# Side-chain swaps in a minibinder against FliW

The target was the flagellar assembly factor FliW from Paenibacillus. Its site was a largely hydrophobic stretch of β-sheet bordered by loops and charged residues, which a 65-residue minibinder engaged mainly through its N-terminus, third strand and second helix.

Target sequence: MIHQALQNMRIDLANSIIGFEHLKYFKLEGINEESPYAMLNSDEDEGIGFVVVSPFDTYPEYEFRINDEVLENLNIKQPEDVAVYSIVTVKQPFSKSTMNLVAPIVINVSRGEGRQVILNHTDYKINAELFPLRNGEEKTC

Starting binder: QILSAKIYSKDDRLYIEVGGKPFEYEEFKDPDARILILLFFKRFKRQGLYTKEMEEFYEKILRLQ

Predicted structure:
Amino acid sequence: MIHQALQNMRIDLANSIIGFEHLKYFKLEGINEESPYAMLNSDEDEGIGFVVVSPFDTYPEYEFRINDEVLENLNIKQPEDVAVYSIVTVKQPFSKSTMNLVAPIVINVSRGEGRQVILNHTDYKINAELFPLRNGEEKTC
Amino acid sequence: QILSAKIYSKDDRLYIEVGGKPFEYEEFKDPDARILILLFFKRFKRQGLYTKEMEEFYEKILRLQ
């Protein structure tokens, strides 16, 4: 689910969004309290936003280590400080859409500061299925 | 991703283009596909960019079974 502390908070992503490094400030807008989906909207360019999803609802075993530099830069001291989102690649039909598990966005929920990070040495996919149960019987990250 | 939506008719079928991709009205019978409409229209409502045409499209979606 989208972390409620982030609703309508300005999030400083430190120019870390790949391909959009000219954009620094964003806001998350969820559908409701129960949905893992949100729009990550640029505060600096009203035409730019990303569909994002909390990856743990689709892939409960998704996990990764946040490196020490990022932990320090974001002032992350414990797991509950962090919210994680994956950018969705929207496809037609929508059931074939994918989510990026290699480059999650990590956010300190109390500070509104975050970064898109690239996971090294992972078997996760840039194009993980958003609806794996509809596209097969077995989930694959 | 570009935050845009455009509603149009082609060959007597109703479509919405969201994020540069076209979706036929009847695809929103699938509740997962409605995620797109909920996200884009909520953003447009908050920004004052929500049109009567978008509202009519949303109301039609709600009648799908």

All structures were modeled, and the changes in binding are estimates that no experiment has checked. Each mutant was made from the parent sequence, the best design up to that point, and its swaps were carried forward only where stated. Swapped residues always belong to the binder.

## Gln1Ser + Lys42Leu

The N-terminal Gln1 lay against target Phe50 and hydrogen-bonded to the backbone of Gly49, Val51 and Val88. Lys42, in helix 2, touched target Glu29 and bonded to the Gly30 backbone. Predicted binding was greatly reduced. The mutant could not be placed reliably, perhaps because two sets of polar anchors were disturbed together.

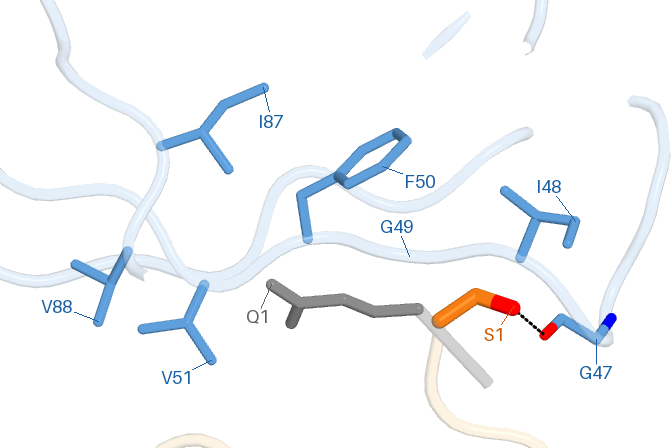
Gln1Ser near target Gly49, Phe50 and Val88, with the old side chain gray, the new one orange and target residues blue. Dashes in these pictures mark polar contacts in a single prediction; some don't hold up in repeat predictions, and the text doesn't count them.

## Lys42Arg + Gln47Met

In helix 2, Lys42 engaged target Glu29 and Gly30, while Gln47 grazed Glu46. The pair sharply reduced predicted binding. No dependable binding mode emerged, leaving the cause unclear.

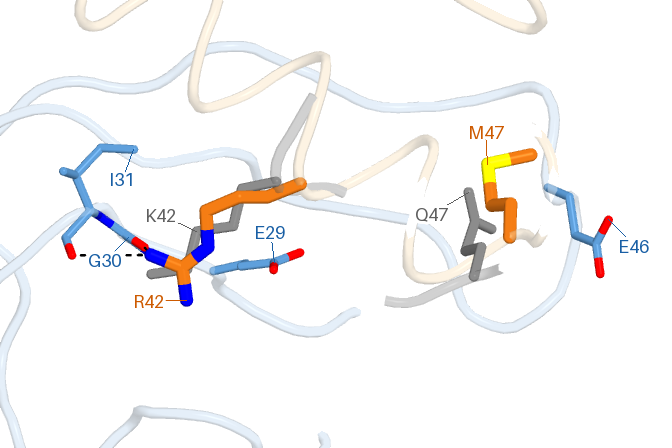
Lys42Arg + Gln47Met with target Glu29, Gly30, Ile31 and Glu46.

## Gln1Met + Asp30Asn + Ala33Leu

Gln1 held the target strand at Gly49, loop residue Asp30 formed a salt bridge with target Arg134, and Ala33 in helix 2 brushed Phe94. Predicted binding was much reduced. Asn30 and Leu33 both met target Phe94, but the salt bridge was gone, Met1 only skimmed Gly47, and binder Leu3 lost its backbone bond. The added packing apparently could not offset these losses.

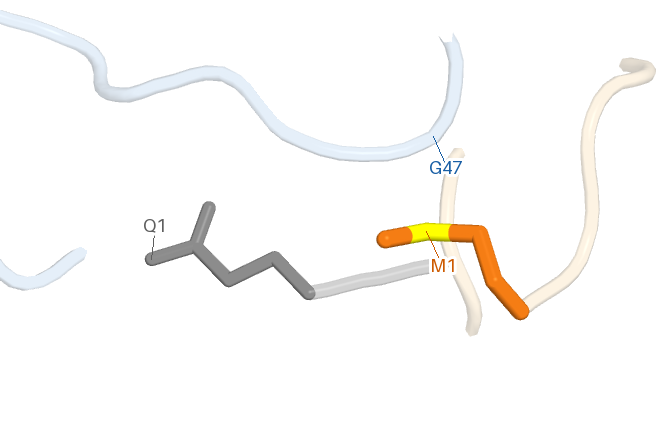
Gln1Met beside target Gly47, with the old binder overlaid on the new pose.

## Gln1Trp + Arg46Lys

Gln1 bonded to the target backbone, and Arg46 in helix 2 paired with target Glu29. A large reduction in predicted binding followed. Lys46 kept the salt bridge and reached target Asn8, whereas Trp1 rested on Phe50 without hydrogen bonds, making the terminus the likelier cause.

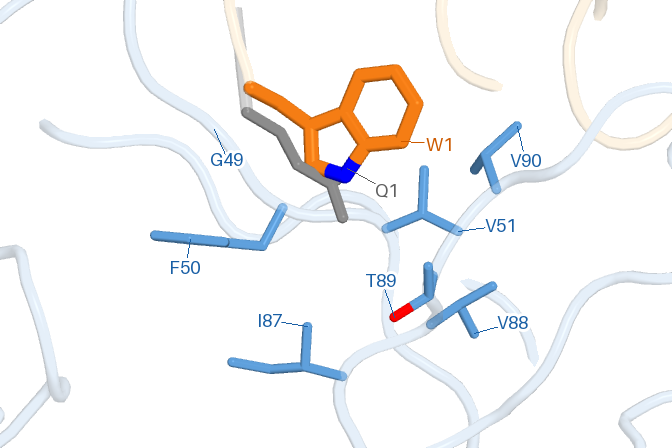
Gln1Trp among target Gly49, Phe50, Val51 and Val88.

## Ala33Leu + Ile35Tyr + Leu38Met

Along helix 2, Ala33 lay near target Phe94, Ile35 touched Tyr37 and Phe94, and Leu38 covered Ile31. Predicted binding was strongly reduced. Leu33 met target Phe94 and Met38 kept Ile31, but Tyr35 left Phe94 for Ile31, Ser35 and Pro36. The binder shifted and Gln1 lost contacts, possibly because the enlarged helix face no longer fitted.

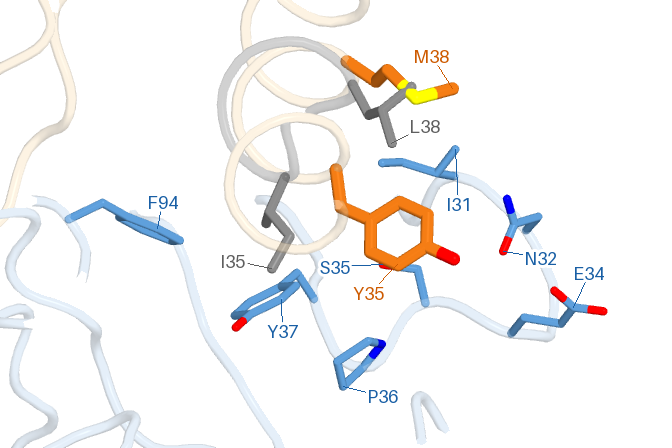
Ile35Tyr + Leu38Met with target Ile31, Ser35, Tyr37 and Phe94.

## Gln1Trp + Pro22Tyr + Ile35Tyr

Gln1 paired with target Gly49, Pro22 in strand 3 grazed Gln92, and Ile35 bridged Tyr37 and Phe94. This mutant had greatly reduced predicted binding. Tyr22 gained a backbone bond to target Gln92, but Tyr35 again left Phe94. Trp1 took over binder Leu3's bond to target Gly47, suggesting that the terminus had slipped out of register.

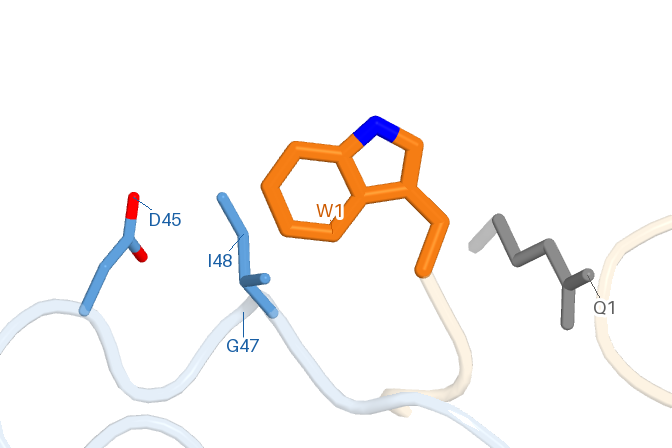
Gln1Trp near target Asp45, Gly47 and Ile48, with the old binder overlaid on the new pose.

## Leu36Ile

Leu36, in helix 2, sat against target Val90 and Phe94. The swap reduced predicted binding. Ile36 exchanged target Val90 for Tyr37, and binder Gln1 lost its hold on Phe50, Val51 and Val88. Isoleucine branches closer to the backbone, which probably altered how the helix was seated.

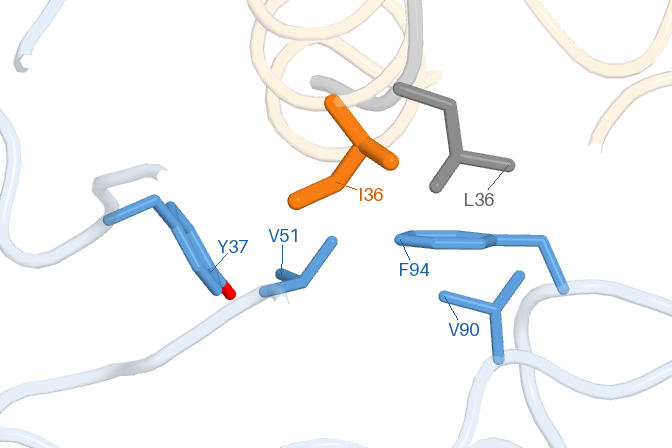
Leu36Ile among target Tyr37, Val51, Val90 and Phe94.

## Pro22Asp + Phe23Leu + Ile35Tyr

In strand 3, Pro22 lay near target Gln92 and Phe23 spanned Val90, Lys91, Gln92 and Phe94, while Ile35 met Tyr37 and Phe94 from the helix. Predicted binding was severely reduced. No reliable complex was obtained, plausibly because the swaps disturbed packing around target Phe94 from both strand and helix.

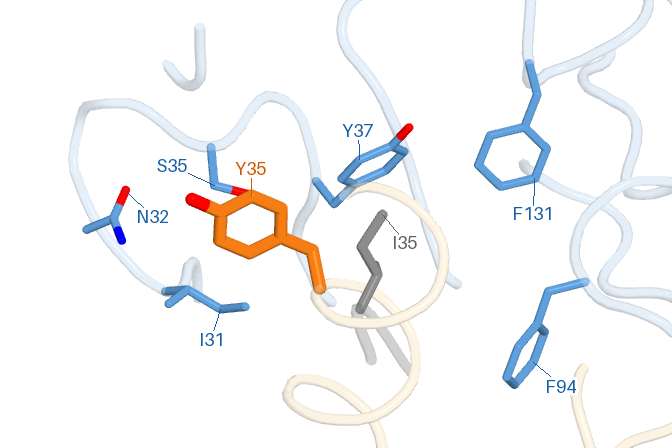
Ile35Tyr with target Ile31, Tyr37, Phe94 and Phe131.

## Gln1Met + Ile2Arg

Gln1 bonded to target Gly49, Val51 and Val88, whereas Ile2 scarcely reached Gly47. Predicted binding improved, and the mutant became the parent sequence. Met1 kept the backbone bond to target Gly49 and touched Val90, while Arg2 lay along Ile48 and formed a salt bridge with Asp45. The new charge pair probably outweighed the lost glutamine bonds.

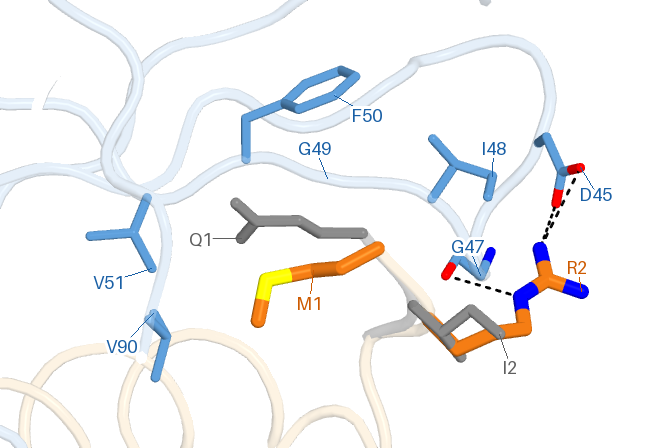
Gln1Met + Ile2Arg with target Asp45, Ile48, Gly49 and Val90.

## Lys21Val

Lys21, in strand 3, rested on target Val90 and Lys91. This single swap improved predicted binding and was kept. Val21 contacted target Val90 and Gln92, although binder Met1 lost Val90. Valine suits β-strands, and removing a positive charge beside target Lys91 may also have helped.

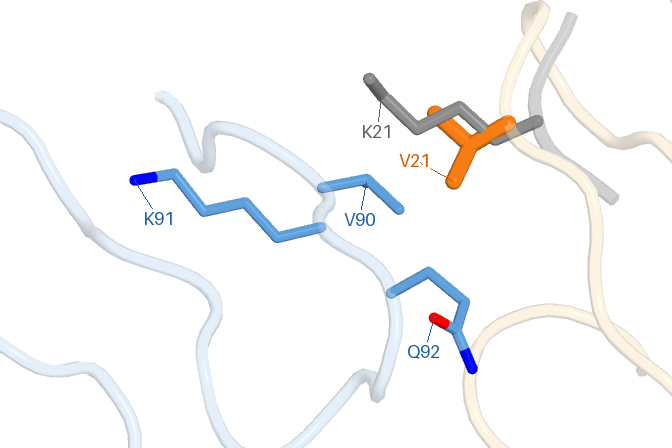
Lys21Val beside target Val90, Lys91 and Gln92.

## Gln47Met

Gln47 made only marginal contact with target Glu46. Predicted binding was essentially unchanged, and the parent sequence stood. Met47 settled against Glu46, but a nonpolar contact with an acidic loop residue seemingly offered little.

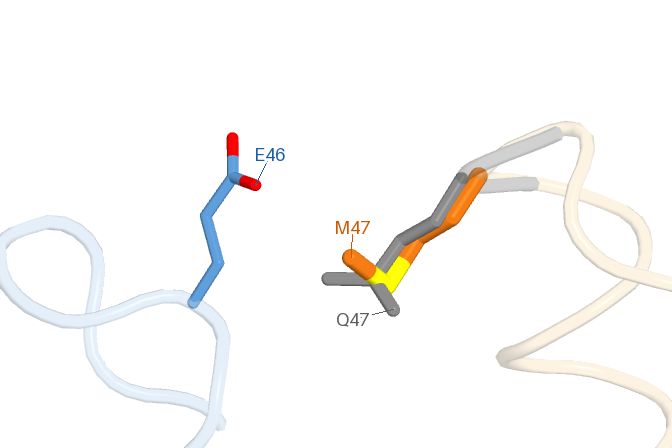
Gln47Met beside target Glu46.

## Gly19Ser + Pro22Val + Gln47Met

Loop residue Gly19 had no lasting target contact, while Pro22 and Gln47 grazed target Gln92 and Glu46. Predicted binding improved, so all three swaps entered the parent sequence. Met47 again leaned on Glu46, and Ser19 and Val22 gained no contacts. Since Gln47Met alone had been neutral, the other swaps may have helped through the binder's own conformation; the contacts did not explain the gain.

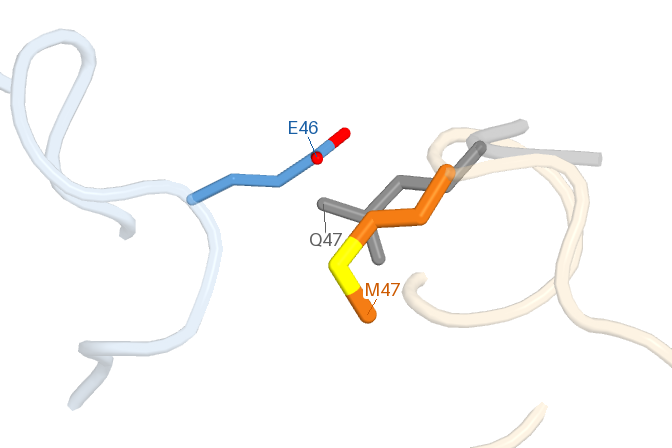
Gln47Met with target Glu46.

## Tyr8Phe + Val18Leu + Arg43Gln

Tyr8 and Val18, in strands 1 and 2, lacked stable target contacts. Arg43, in helix 2, touched target Asn41 and bonded to the Glu46 backbone. The swaps left predicted binding about the same. Gln43 hydrogen-bonded to Asn41, so one polar contact may have replaced another.

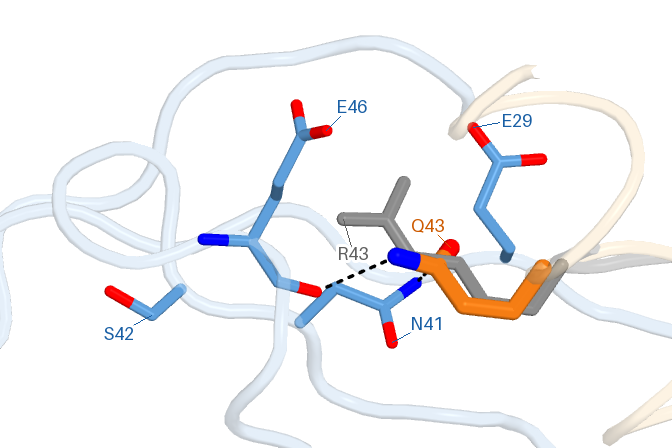
Arg43Gln with target Glu29, Asn41, Ser42 and Glu46.

## Leu36Ile + Arg46Lys

Leu36 contacted target Val90 and Phe94, and Arg46 paired with Glu29. Predicted binding was reduced. Lys46 preserved the salt bridge, but Ile36 again traded Val90 for Tyr37, and binder Leu3, Val21 and Phe23 lost contacts. Position 36 was the more likely cause.

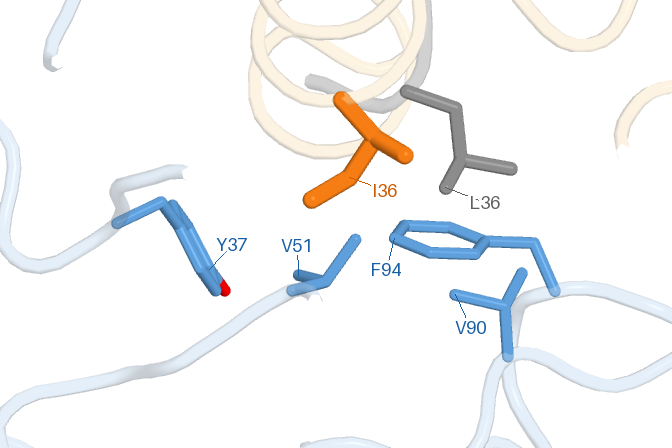
Leu36Ile with target Tyr37, Val51, Val90 and Phe94.

## Ala33Leu + Lys42Arg

Ala33 now rested on target Phe94, and Lys42 engaged Glu29 and Gly30. Together the swaps reduced predicted binding. Leu33 stayed on Phe94, and Arg42 left Glu29 while bonding to the Gly30 and Ile31 backbone. Binder Ile35 and Leu39 lost target Phe94 and Val51, respectively, suggesting that the added bulk disturbed neighboring packing.

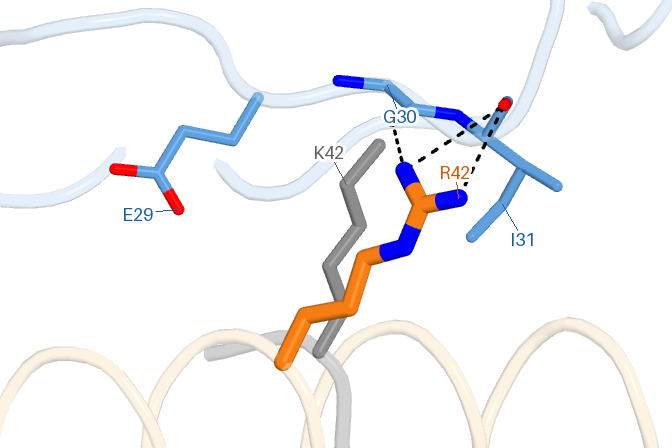
Lys42Arg beside target Glu29, Gly30 and Ile31.

## Arg2Ala

Arg2 paired with target Asp45 and lay over Gly47 and Ile48. Shortening it greatly reduced predicted binding. Ala2 made no lasting contact, and binder Met1 and Leu3 lost their backbone bonds to target Gly49 and Gly47. The arginine thus appeared to hold the whole terminus in place.

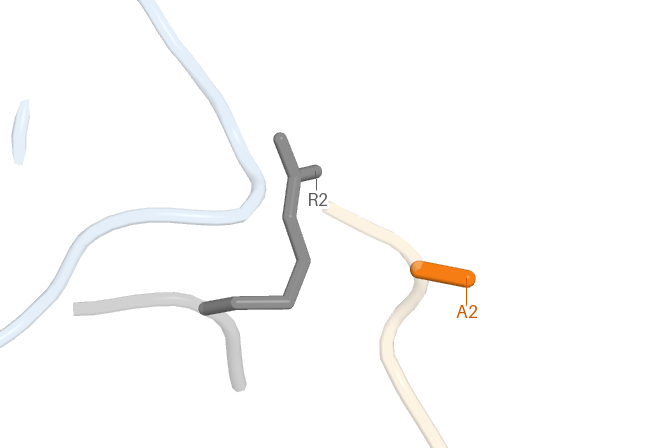
Arg2Ala, with the old binder overlaid on the new pose and no target residue near enough to draw.

## Arg46Lys

Arg46 formed a salt bridge with target Glu29. Predicted binding showed no clear change. Lys46 kept the bridge, so either cation seemed adequate, which also pointed to the accompanying swaps as the cause of the earlier reductions with Arg46Lys.

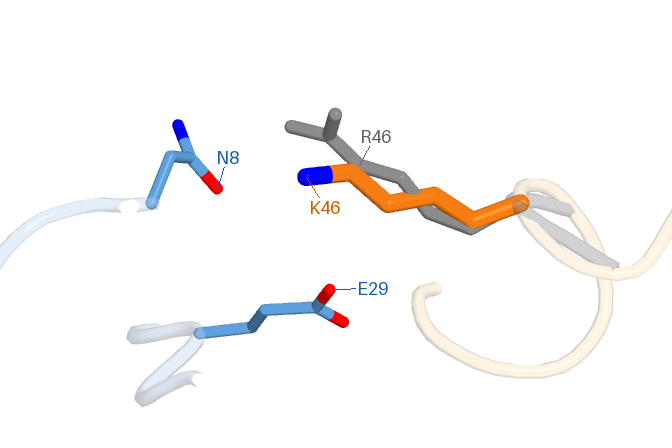
Arg46Lys with target Asn8 and Glu29.

## Leu38Tyr + Lys42Arg

Leu38 covered target Ile31, next to the contacts of Lys42 with Glu29 and Gly30. Predicted binding remained comparable to that of the parent sequence. Both new side chains touched target Ile31, and Arg42 bonded to the Gly30 and Ile31 backbone. The effect of Lys42Arg therefore seemed to depend on the surrounding sequence.

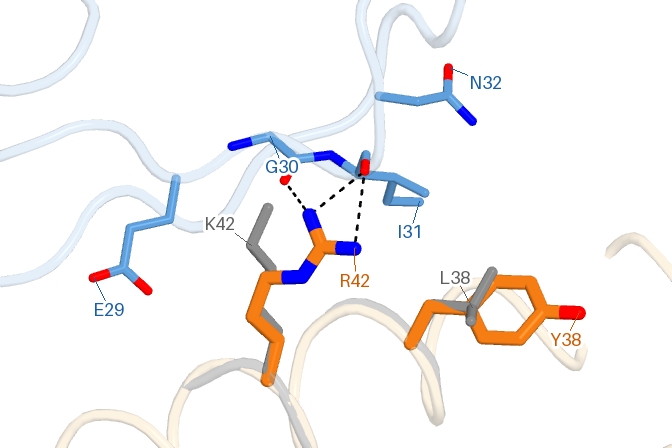
Leu38Tyr + Lys42Arg with target Glu29, Gly30, Ile31 and Asn32.

## Leu36Ile in the updated parent sequence

Leu36 still bridged target Val90 and Phe94. Here the swap greatly reduced predicted binding. Ile36 touched target Tyr37, Val51 and Phe94 but not Val90, and binder Leu3, Val21 and Phe23 again lost contacts. The recurring loss of Val90 suggested that shape mattered here as well as hydrophobicity.

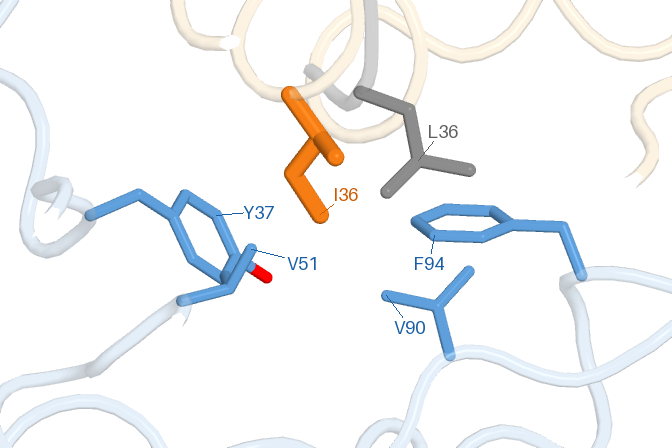
Leu36Ile surrounded by target Tyr37, Val51, Val90 and Phe94.

## The resulting design and what FliW favors

The best design carried Gln1Met + Ile2Arg + Gly19Ser + Lys21Val + Pro22Val + Gln47Met. Its predicted binding was greatly improved over the start, and its interface was modeled with confidence.

Final binder: MRLSAKIYSKDDRLYIEVSGVVFEYEEFKDPDARILILLFFKRFKRMGLYTKEMEEFYEKILRLQ

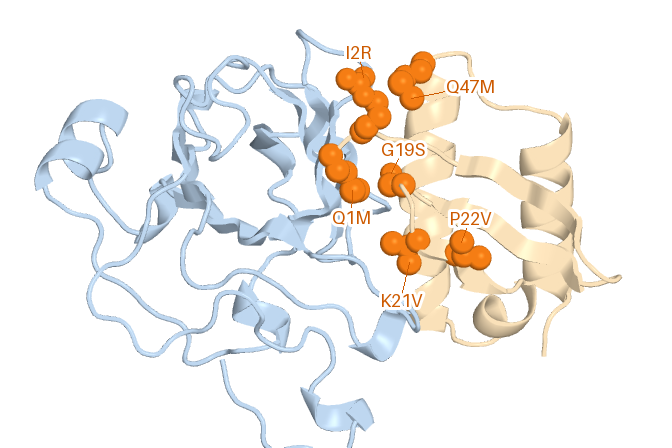
The final complex, with FliW pale blue, the binder pale orange and side chains that differ from the start as orange spheres.

The predictions favored a binder N-terminus paired through its backbone with target Gly47 and Gly49, with arginine at position 2 reaching Asp45. On binder strand 3, they preferred valine to lysine at position 21, near the Phe23 ring that covered the target from Val90 to Phe94.

Helix 2 supplied the hydrophobic center: Ile35 against target Tyr37 and Phe94, Leu36 against Val90 and Phe94, and Leu39 and Phe40, which were never varied, on the sheet. Complementary charges flanked it, with binder Asp30 and Asp32 facing target Arg134, and arginine or lysine at position 46 facing Glu29. Binder positions 38, 43 and 47 tolerated some change.

The clearest swaps to avoid were Arg2Ala and Leu36Ile. Every mutant containing Ala33Leu or Ile35Tyr, or replacing Gln1 without adding Arg2, also had reduced predicted binding, although none of those swaps was tested alone.